# A minibinder against flagellar FliJ

The starting design is an 89-residue helical minibinder that lays its first and third helices against a mostly helical surface of the flagellar protein FliJ from Comamonadaceae.

Target sequence: MADPRGFNDTLAPVRQRAQWQLDEALAKLAGLCTQLGAARHTLTALEQRAREQAAHAGNAWRTRVDPSLQTRALHFLARVHSEQAAARLRIAELEQHESAARAESVKRQARLESLQRHRDEALGHFIQEQQRKDSVRADDDWLTRNPVTPRRSPP

Starting design: SISERKKSLFEFIEEIKRFVERTIDDEEDVEKLLELLDEIAEEVERTEDEEKLIEIFDFLFTLVIYLVDGMSVPEIVKKARKRLEEIEE

Co-folded model of the target and the binder:
């Protein structure tokens, strides 16, 4: 493995900042996904409560007609409808925010990967240049020890 | 009694009509639902079978659940007419 001693990674601060920005974007996305899951769970729970109330009213009506019970059950279902409408609006808002956060995460990931590629290319060039300098130094040492040796051009 | 159940069902149908008028924006959809509810009321009037009245009551709550859950009105009407045919048999 090539020895990178002496490599000057001038963009390391920029790459570190890009990493922090990606981490922040991923944390925001994760938070939005959690909120969206909770909001969807709330909507599902409301739907189940509505079914349970309808079943309860149906069972009670089967044994005895009670007009006040059916009116209360319908008022409850009307309230559930209002709560479901609010939950659907919140889900739509969160879905919009999640979509934007996901796009930002992709953008930040691509930026970080570009900076990592640039560093890898710069490191590769540095290692190649060090190998060239070592070869020239070895040739100079050989020429100094053998002064009668004809001059050589490096490749 | 059958008479008490019919009275309760007619009152419930009227309450559902008011719910529909408050919650559905599309006037054509409201008309379709009100027409459906009138058809159900006609079946209630014709029926002298207590068990069929109970089935109609349960189905009316199912319709309200469909509305609350946001099912499309064409789908609600389709399901409702199929269910009414089953009850009449």
């Amino acid at each position: 493995m090539a020895d990178p001693r002496g490599f000057n990674d001038t963009l390391a601060p920029v790459r570190q900042r890009a990493q922090w920005q990606l981490d922040e974007a991923l944390a925001k996305l994760a938070g939005l996904c959690t909120q969206l899951g909770a909001a969807r769970h709330t909507l599902t729970a409301l739907e189940q409560r509505a079914r349970e109330q309808a079943a309860h009213a149906g069972n009670a009506w089967r044994t005895r007609v009670d007009p006040s019970l059916q009116t209360r059950a319908l008022h409850f279902l009307a309230r559930v409808h209002s709560e479901q409408a609010a939950a659907r609006l919140r889900i739509a808002e969160l879905e919009q925010h999640e979509s934007a956060a996901r796009a930002e995460s992709v953008k930040r990931q691509a930026r970080l990967e570009s900076l990592q590629r640039h560093r890898d290319e710069a490191l590769g060039h540095f290692i190649q240049e060090q190998q060239r300098k070592d070869s020239v130094r070895a040739d100079d040492d050989w020429l100094t020890r053998n002064p009668v040796t004809p001059r050589r051009s490096p490749p | 009694s059958i008479s008490e159940r019919k009275k309760s069902l007619f009152e419930f149908i009227e309450e559902i009509k008011r719910f529909v008028e408050r919650t559905i924006d599309d006037e054509e959809d409201v008309e379709k639902l009100l027409e459906l509810l009138d058809e159900i009321a006609e079946e209630v009037e014709r029926t002298e079978d207590e068990e069929k009245l109970i089935e109609i009551f349960d189905f009316l709550f199912t319709l309200v659940i469909y509305l609350v859950d946001g099912m499309s009105v064409p789908e609600i009407v389709k399901k409702a007419r199929k269910r009414l045919e089953e009850i009449e048999e």

Binder helix 1 runs from target Trp61 past Gln70 and Leu74 to His81. Helix 3 also begins at target Trp61, then crosses Ala54 and Leu77 and ends near Glu47 and Arg51. However plausible they look, all structures and binding effects here are computed, not measured.

Each mutant is made from, and compared with, the template, meaning the best design so far.

## Around target Trp61 and the central surface

L9Y changes a helix 1 leucine that rests against target Trp61. Binding is evaluated for this mutant and is predicted to suffer greatly. No reliable pose emerges, so the new contacts are unknown. Tyrosine may be too bulky or polar for the space beside the tryptophan.

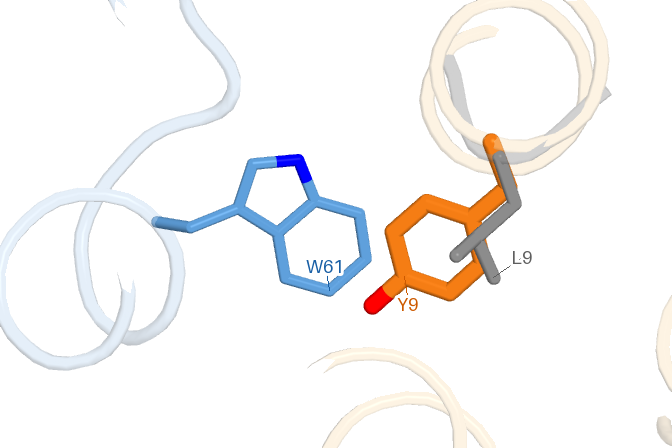
L9Y is laid onto the earlier design's pose beside target Trp61, with the old side chain gray, the new one orange and the target blue. Dashes in these pictures mark polar contacts in a single prediction; the text follows the consensus of the predictions, so the two can differ.

R5I/F57I/F61L changes three binder residues. Arg5 hydrogen-bonds to the backbone of target Trp61 and Arg62 and touches Trp61 and Val65. Binder Phe57 meets target Gly58, Trp61 and Gln70, while binder Phe61 covers target Ala54, Ala57, Ala73 and Leu77. Here's what the combination does: it sharply lowers predicted affinity. The binder cannot be placed with confidence. Losing hydrogen bonds and aromatic surface could explain this, but no single change can be blamed.

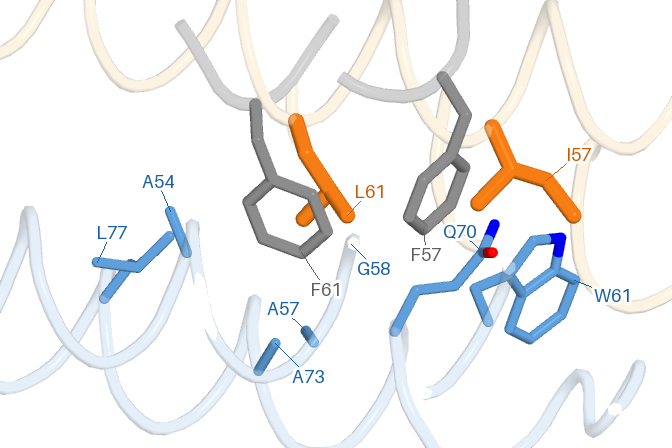
F61L and F57I are shown with target Ala54, Ala57, Gly58, Trp61, Gln70, Ala73 and Leu77.

In E11Y/I16L/I65H, the original Glu11 and Ile16 only graze target Pro67 and Leu74, respectively, whereas Ile65 lies against target Ala50, Arg51, Ala54 and Leu77. The set seems to hurt predicted binding badly, and its pose is uncertain. A polar histidine on a largely nonpolar patch is one suspect, though the other changes may contribute.

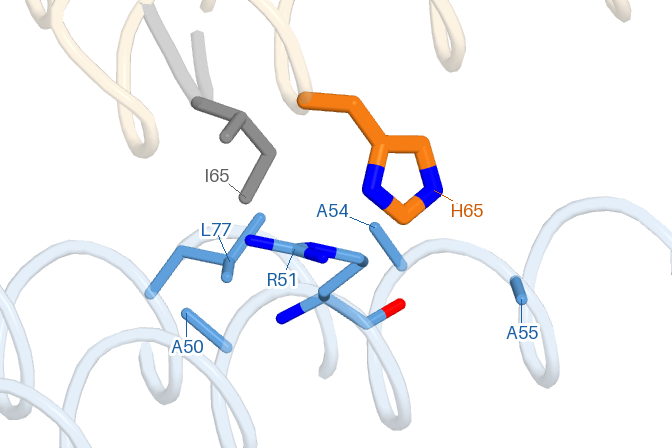
I65H is shown with target Ala50, Arg51, Ala54, Ala55 and Leu77.

## Helix 2 and the interface margins

R46K changes a helix 2 arginine that has no lasting contact with the target. On evaluation, it neither helps nor hurts predicted binding. The lysine also stays clear of the target, consistent with a harmless swap that preserves charge.

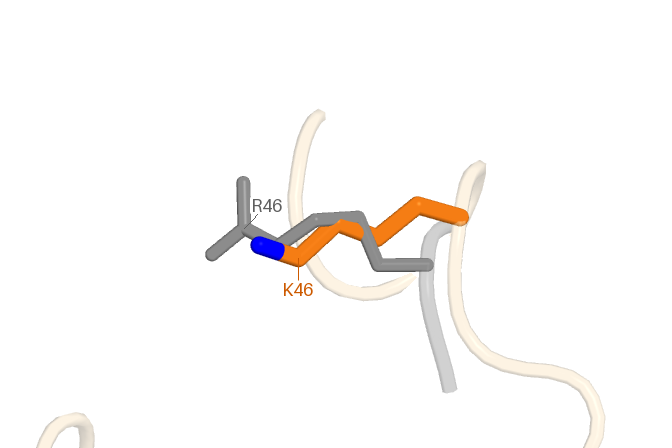
R46K is shown with no target residue near enough to draw.

E15R reverses the charge of a helix 1 glutamate that hydrogen-bonds to target Thr71 and touches Thr71 and Leu74. Its effect on this binder is to lower predicted affinity. There is no dependable pose to inspect, but a long arginine, which donates hydrogen bonds where glutamate accepts them, may fit poorly beside the threonine.

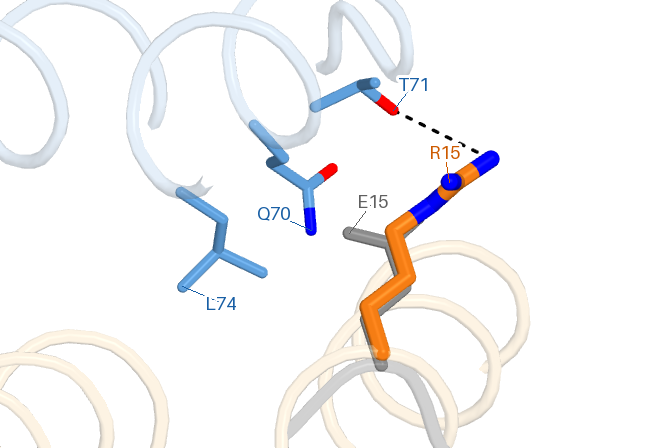
E15R is shown with target Gln70, Thr71 and Leu74.

L67Y enlarges a helix 3 leucine that just reaches target His81. It seems not to matter for predicted binding. The tyrosine settles against that histidine, while binder Phe19 loses contact with it and binder Phe12 gains contact with target Gln70. These gains and losses may cancel.

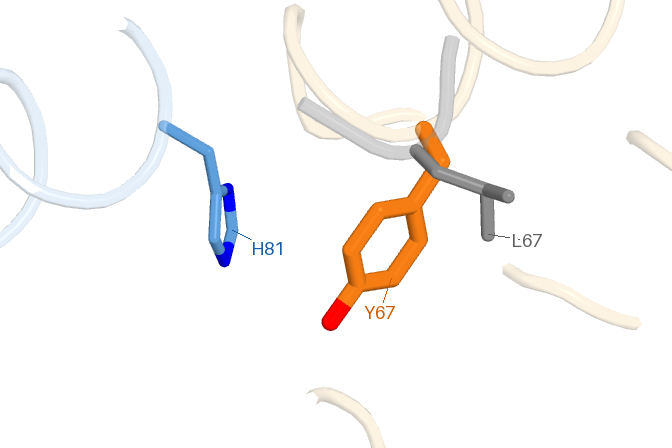
L67Y is shown with target His81.

L53V shortens a helix 3 leucine that brushes target Trp61. Evaluation predicts weaker binding, with no trustworthy pose. So light a contact hardly explains the loss. Valine branches close to the backbone and favors helices less, so it may disturb the binder's own structure. The starting design is still the template.

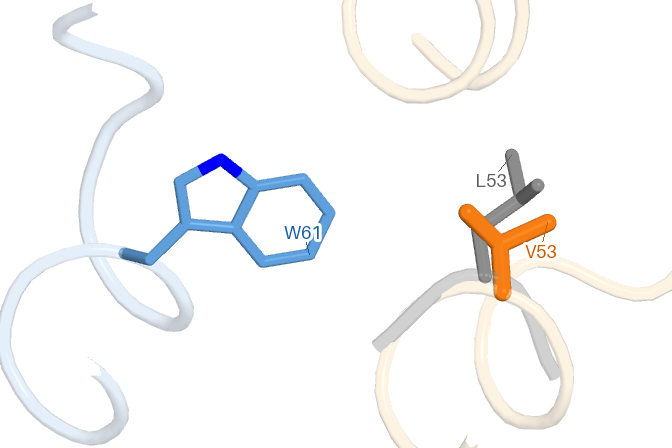
L53V is shown with target Trp61.

## The patch around target Glu47 and Ala50

I65V trims one carbon from the helix 3 isoleucine that contacts target Ala50, Arg51, Ala54 and Leu77. Here's what it does to this binder: it raises predicted affinity, and the mutant becomes the template. Of those contacts, valine keeps only Ala50, and binder Phe19 loses target His81. Fewer contacts do not explain a gain, though a smaller nonpolar side chain may let the helix seat more comfortably.

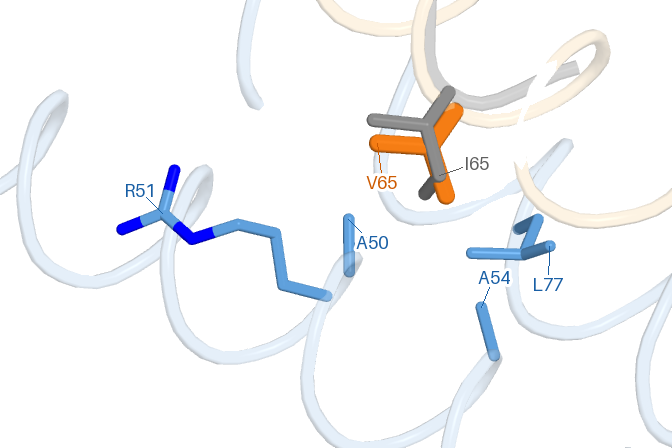
I65V is shown with target Ala50, Arg51, Ala54 and Leu77.

D69N neutralizes a helix 3 aspartate. In the current template, it presses against the similarly charged target Glu47, hydrogen-bonds to target Gln84 and uses its backbone to bond with target Arg88. The change seems to help predicted binding and is carried forward. Asparagine keeps these contacts and adds a hydrogen bond to the backbone of Glu47, while binder Val65 picks up target Arg51. The likely benefit is that an amide of similar size removes repulsion and supplies a hydrogen-bond donor.

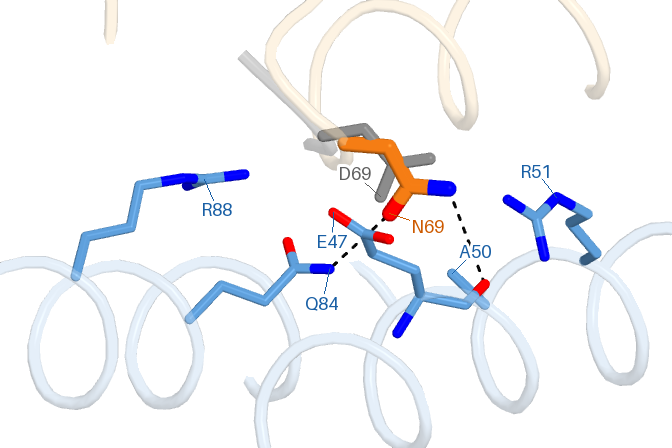
D69N is shown with target Glu47, Ala50, Arg51, Gln84 and Arg88.

## The stretch from target Trp61 to His81

T23L replaces a helix 1 threonine that leans on target His81. Binding is evaluated and predicted to be about the same, so the template stands. Leucine touches the same histidine, and binder Glu4 gains contact with target Val65. The position appears to accept either side chain.

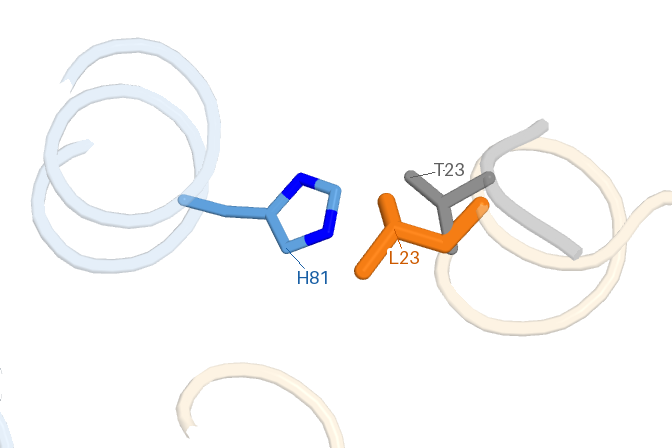
T23L is shown with target His81.

E11Q removes the charge from a helix 1 glutamate that skims target Pro67 and Gln70. It leaves predicted affinity essentially unchanged and is not kept. Glutamine skims the same residues plus target Thr71, probably too lightly to count.

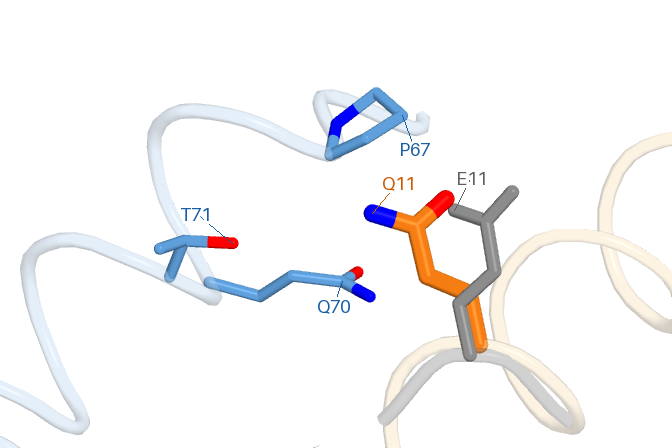
E11Q is shown with target Pro67, Gln70 and Thr71.

L53M revisits the binder leucine at the edge of target Trp61. This change seems to make no difference to predicted binding, and the template keeps leucine. Methionine makes the same glancing contact. Unlike valine, it has leucine's reach and suits a helix, which may be what this position needs.

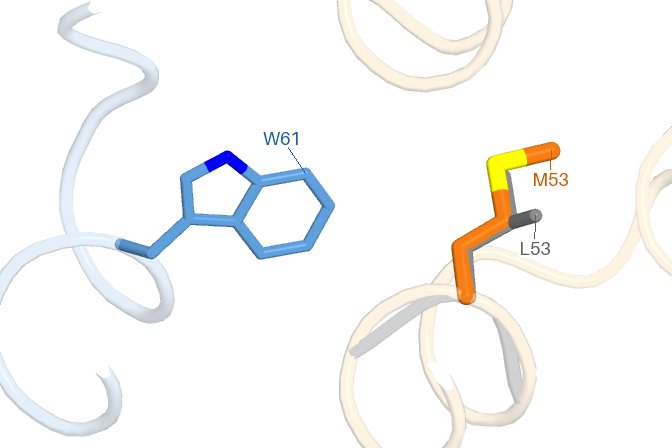
L53M is shown with target Trp61.

F12L/F19L/T23L puts three leucines along helix 1, where Phe12 contacts target Gln70 and Leu74, Phe19 contacts target Ala78, and Thr23 contacts target His81. Evaluated together, the changes help predicted binding, and all three enter the template. Leu12 retains only target Leu74, Leu19 scarcely reaches target Ala78, and Leu23 stays on target His81. Binder Glu15 and Ile16 gain packing against target Leu74, as does binder Glu4 against target Val65. Removing two rings may let the helix lie closer. T23L alone has little effect, but the contributions within this combination cannot be separated.

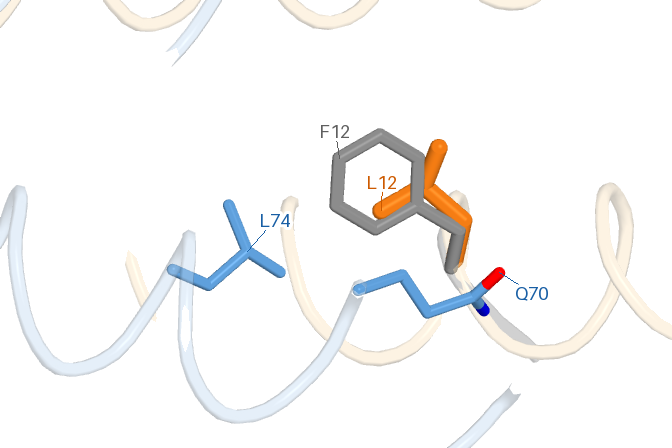
F12L is shown with target Gln70 and Leu74.

## Polar side chains in and around the interface

S8A removes the hydroxyl from a helix 1 serine that touches target Trp61 and hydrogen-bonds to both Trp61 and Gln70. Here's what it does: it keeps predicted affinity about level, and serine stays in the template. Alanine retains only the bond from its backbone to target Gln70, which binder Phe61 now also touches. The hydroxyl's bonds may be worth little more than those it would make with water.

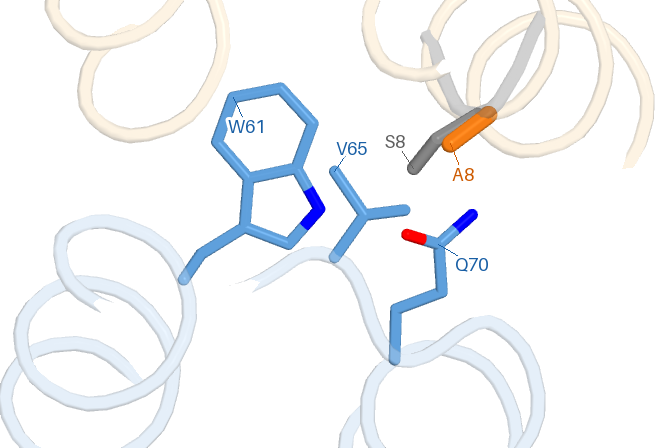
S8A is shown with target Trp61, Val65 and Gln70.

R5F replaces the helix 1 arginine that bonds to the backbone of target Trp61 and Arg62 and lies against target Trp61 and Val65. It seems to hurt predicted binding severely and is dropped. Phenylalanine preserves the packing but cannot form the hydrogen bonds. Binder Glu4 and Ser8 also lose their packing against target Val65 and Trp61, respectively, and binder Glu51 loses its salt bridge to target Arg62. Arginine probably anchors this whole end, which also fits the result for the mutant containing R5I.

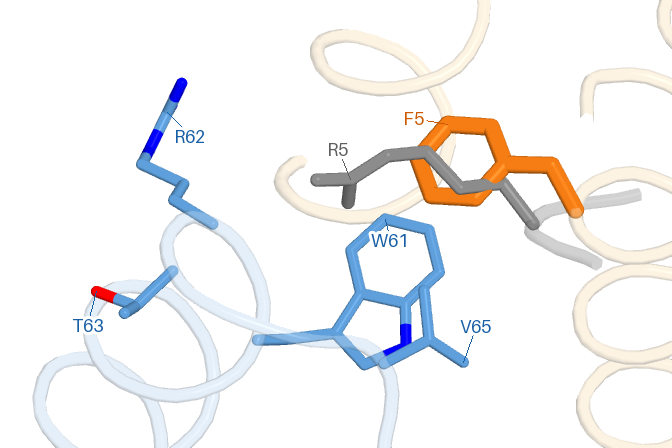
R5F is shown with target Trp61, Arg62, Thr63 and Val65.

E15Q neutralizes the binder glutamate that hydrogen-bonds to target Thr71 and rests on target Leu74. On evaluation, it neither helps nor hurts predicted binding, so the template is unchanged. Glutamine preserves both contacts. Taken with E15R on the earlier template, this suggests that size and hydrogen bonding matter more here than negative charge.

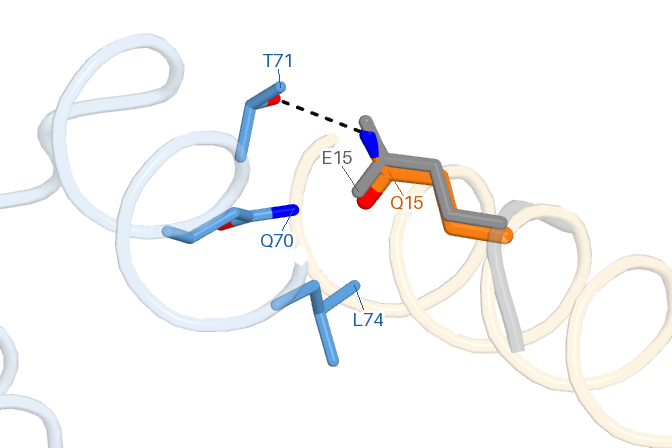
E15Q is shown with target Gln70, Thr71 and Leu74.

R18A cuts back a helix 1 arginine that makes no persistent target contact. It leaves predicted affinity where it is and is not adopted. Alanine makes no contact either, so the interface probably has nothing to lose.

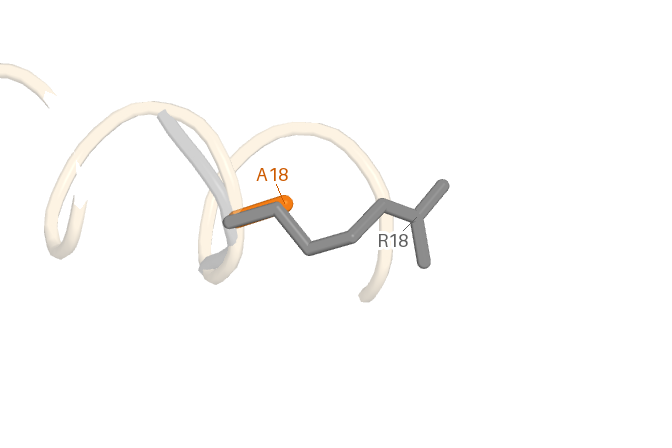
R18A is shown with no target residue within drawing range.

E55Q neutralizes a helix 3 glutamate without a regular partner on the target. It seems not to matter for predicted binding, and the template keeps glutamate. Glutamine likewise finds no partner, suggesting that this charge contributes little.

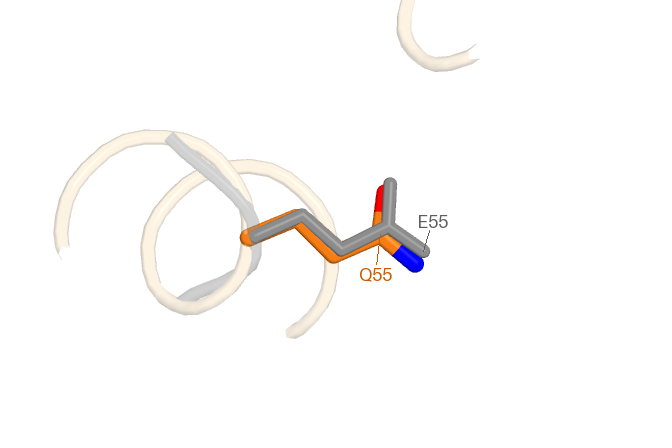
E55Q is shown with no target residue close enough to appear.

## What the target wants from a binder

The best design carries F12L/F19L/T23L/I65V/D69N. It is predicted to bind far better than the starting design, and its interface is modelled with confidence.

Final design: SISERKKSLFELIEEIKRLVERLIDDEEDVEKLLELLDEIAEEVERTEDEEKLIEIFDFLFTLVVYLVNGMSVPEIVKKARKRLEEIEE

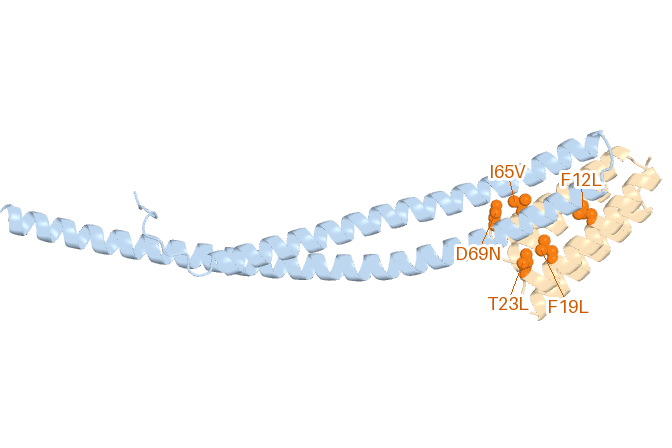
The final complex is shown with the target pale blue, the binder pale orange and the side chains that differ from the start as orange spheres.

Around target Trp61, the predictions favor a binder that combines hydrogen bonds with close packing. Binder Arg5 bonds to the target backbone, while binder Leu9, Ile54 and Phe57 surround the tryptophan. Binder Glu51 and Asp58 form salt bridges with target Arg62, although neither is tested by a change.

The center is nonpolar, with binder Phe61, Val64 and Val68 covering the surface around target Leu74 and Leu77. Alongside them, the predictions favor leucines at binder positions 12, 19 and 23 as a set, and glutamate or glutamine at 15 to bond with target Thr71. At the end of helix 3, they favor a compact valine at 65 and a neutral asparagine at 69, next to target Glu47.

The predictions argue against phenylalanine at binder position 5, tyrosine at 9, arginine at 15, valine at 53 and a negative charge at 69. They also disfavor R5I/F57I/F61L and E11Y/I16L/I65H as combinations. Changes that gain little include removing the Ser8 hydroxyl and altering charged side chains that hardly reach the target.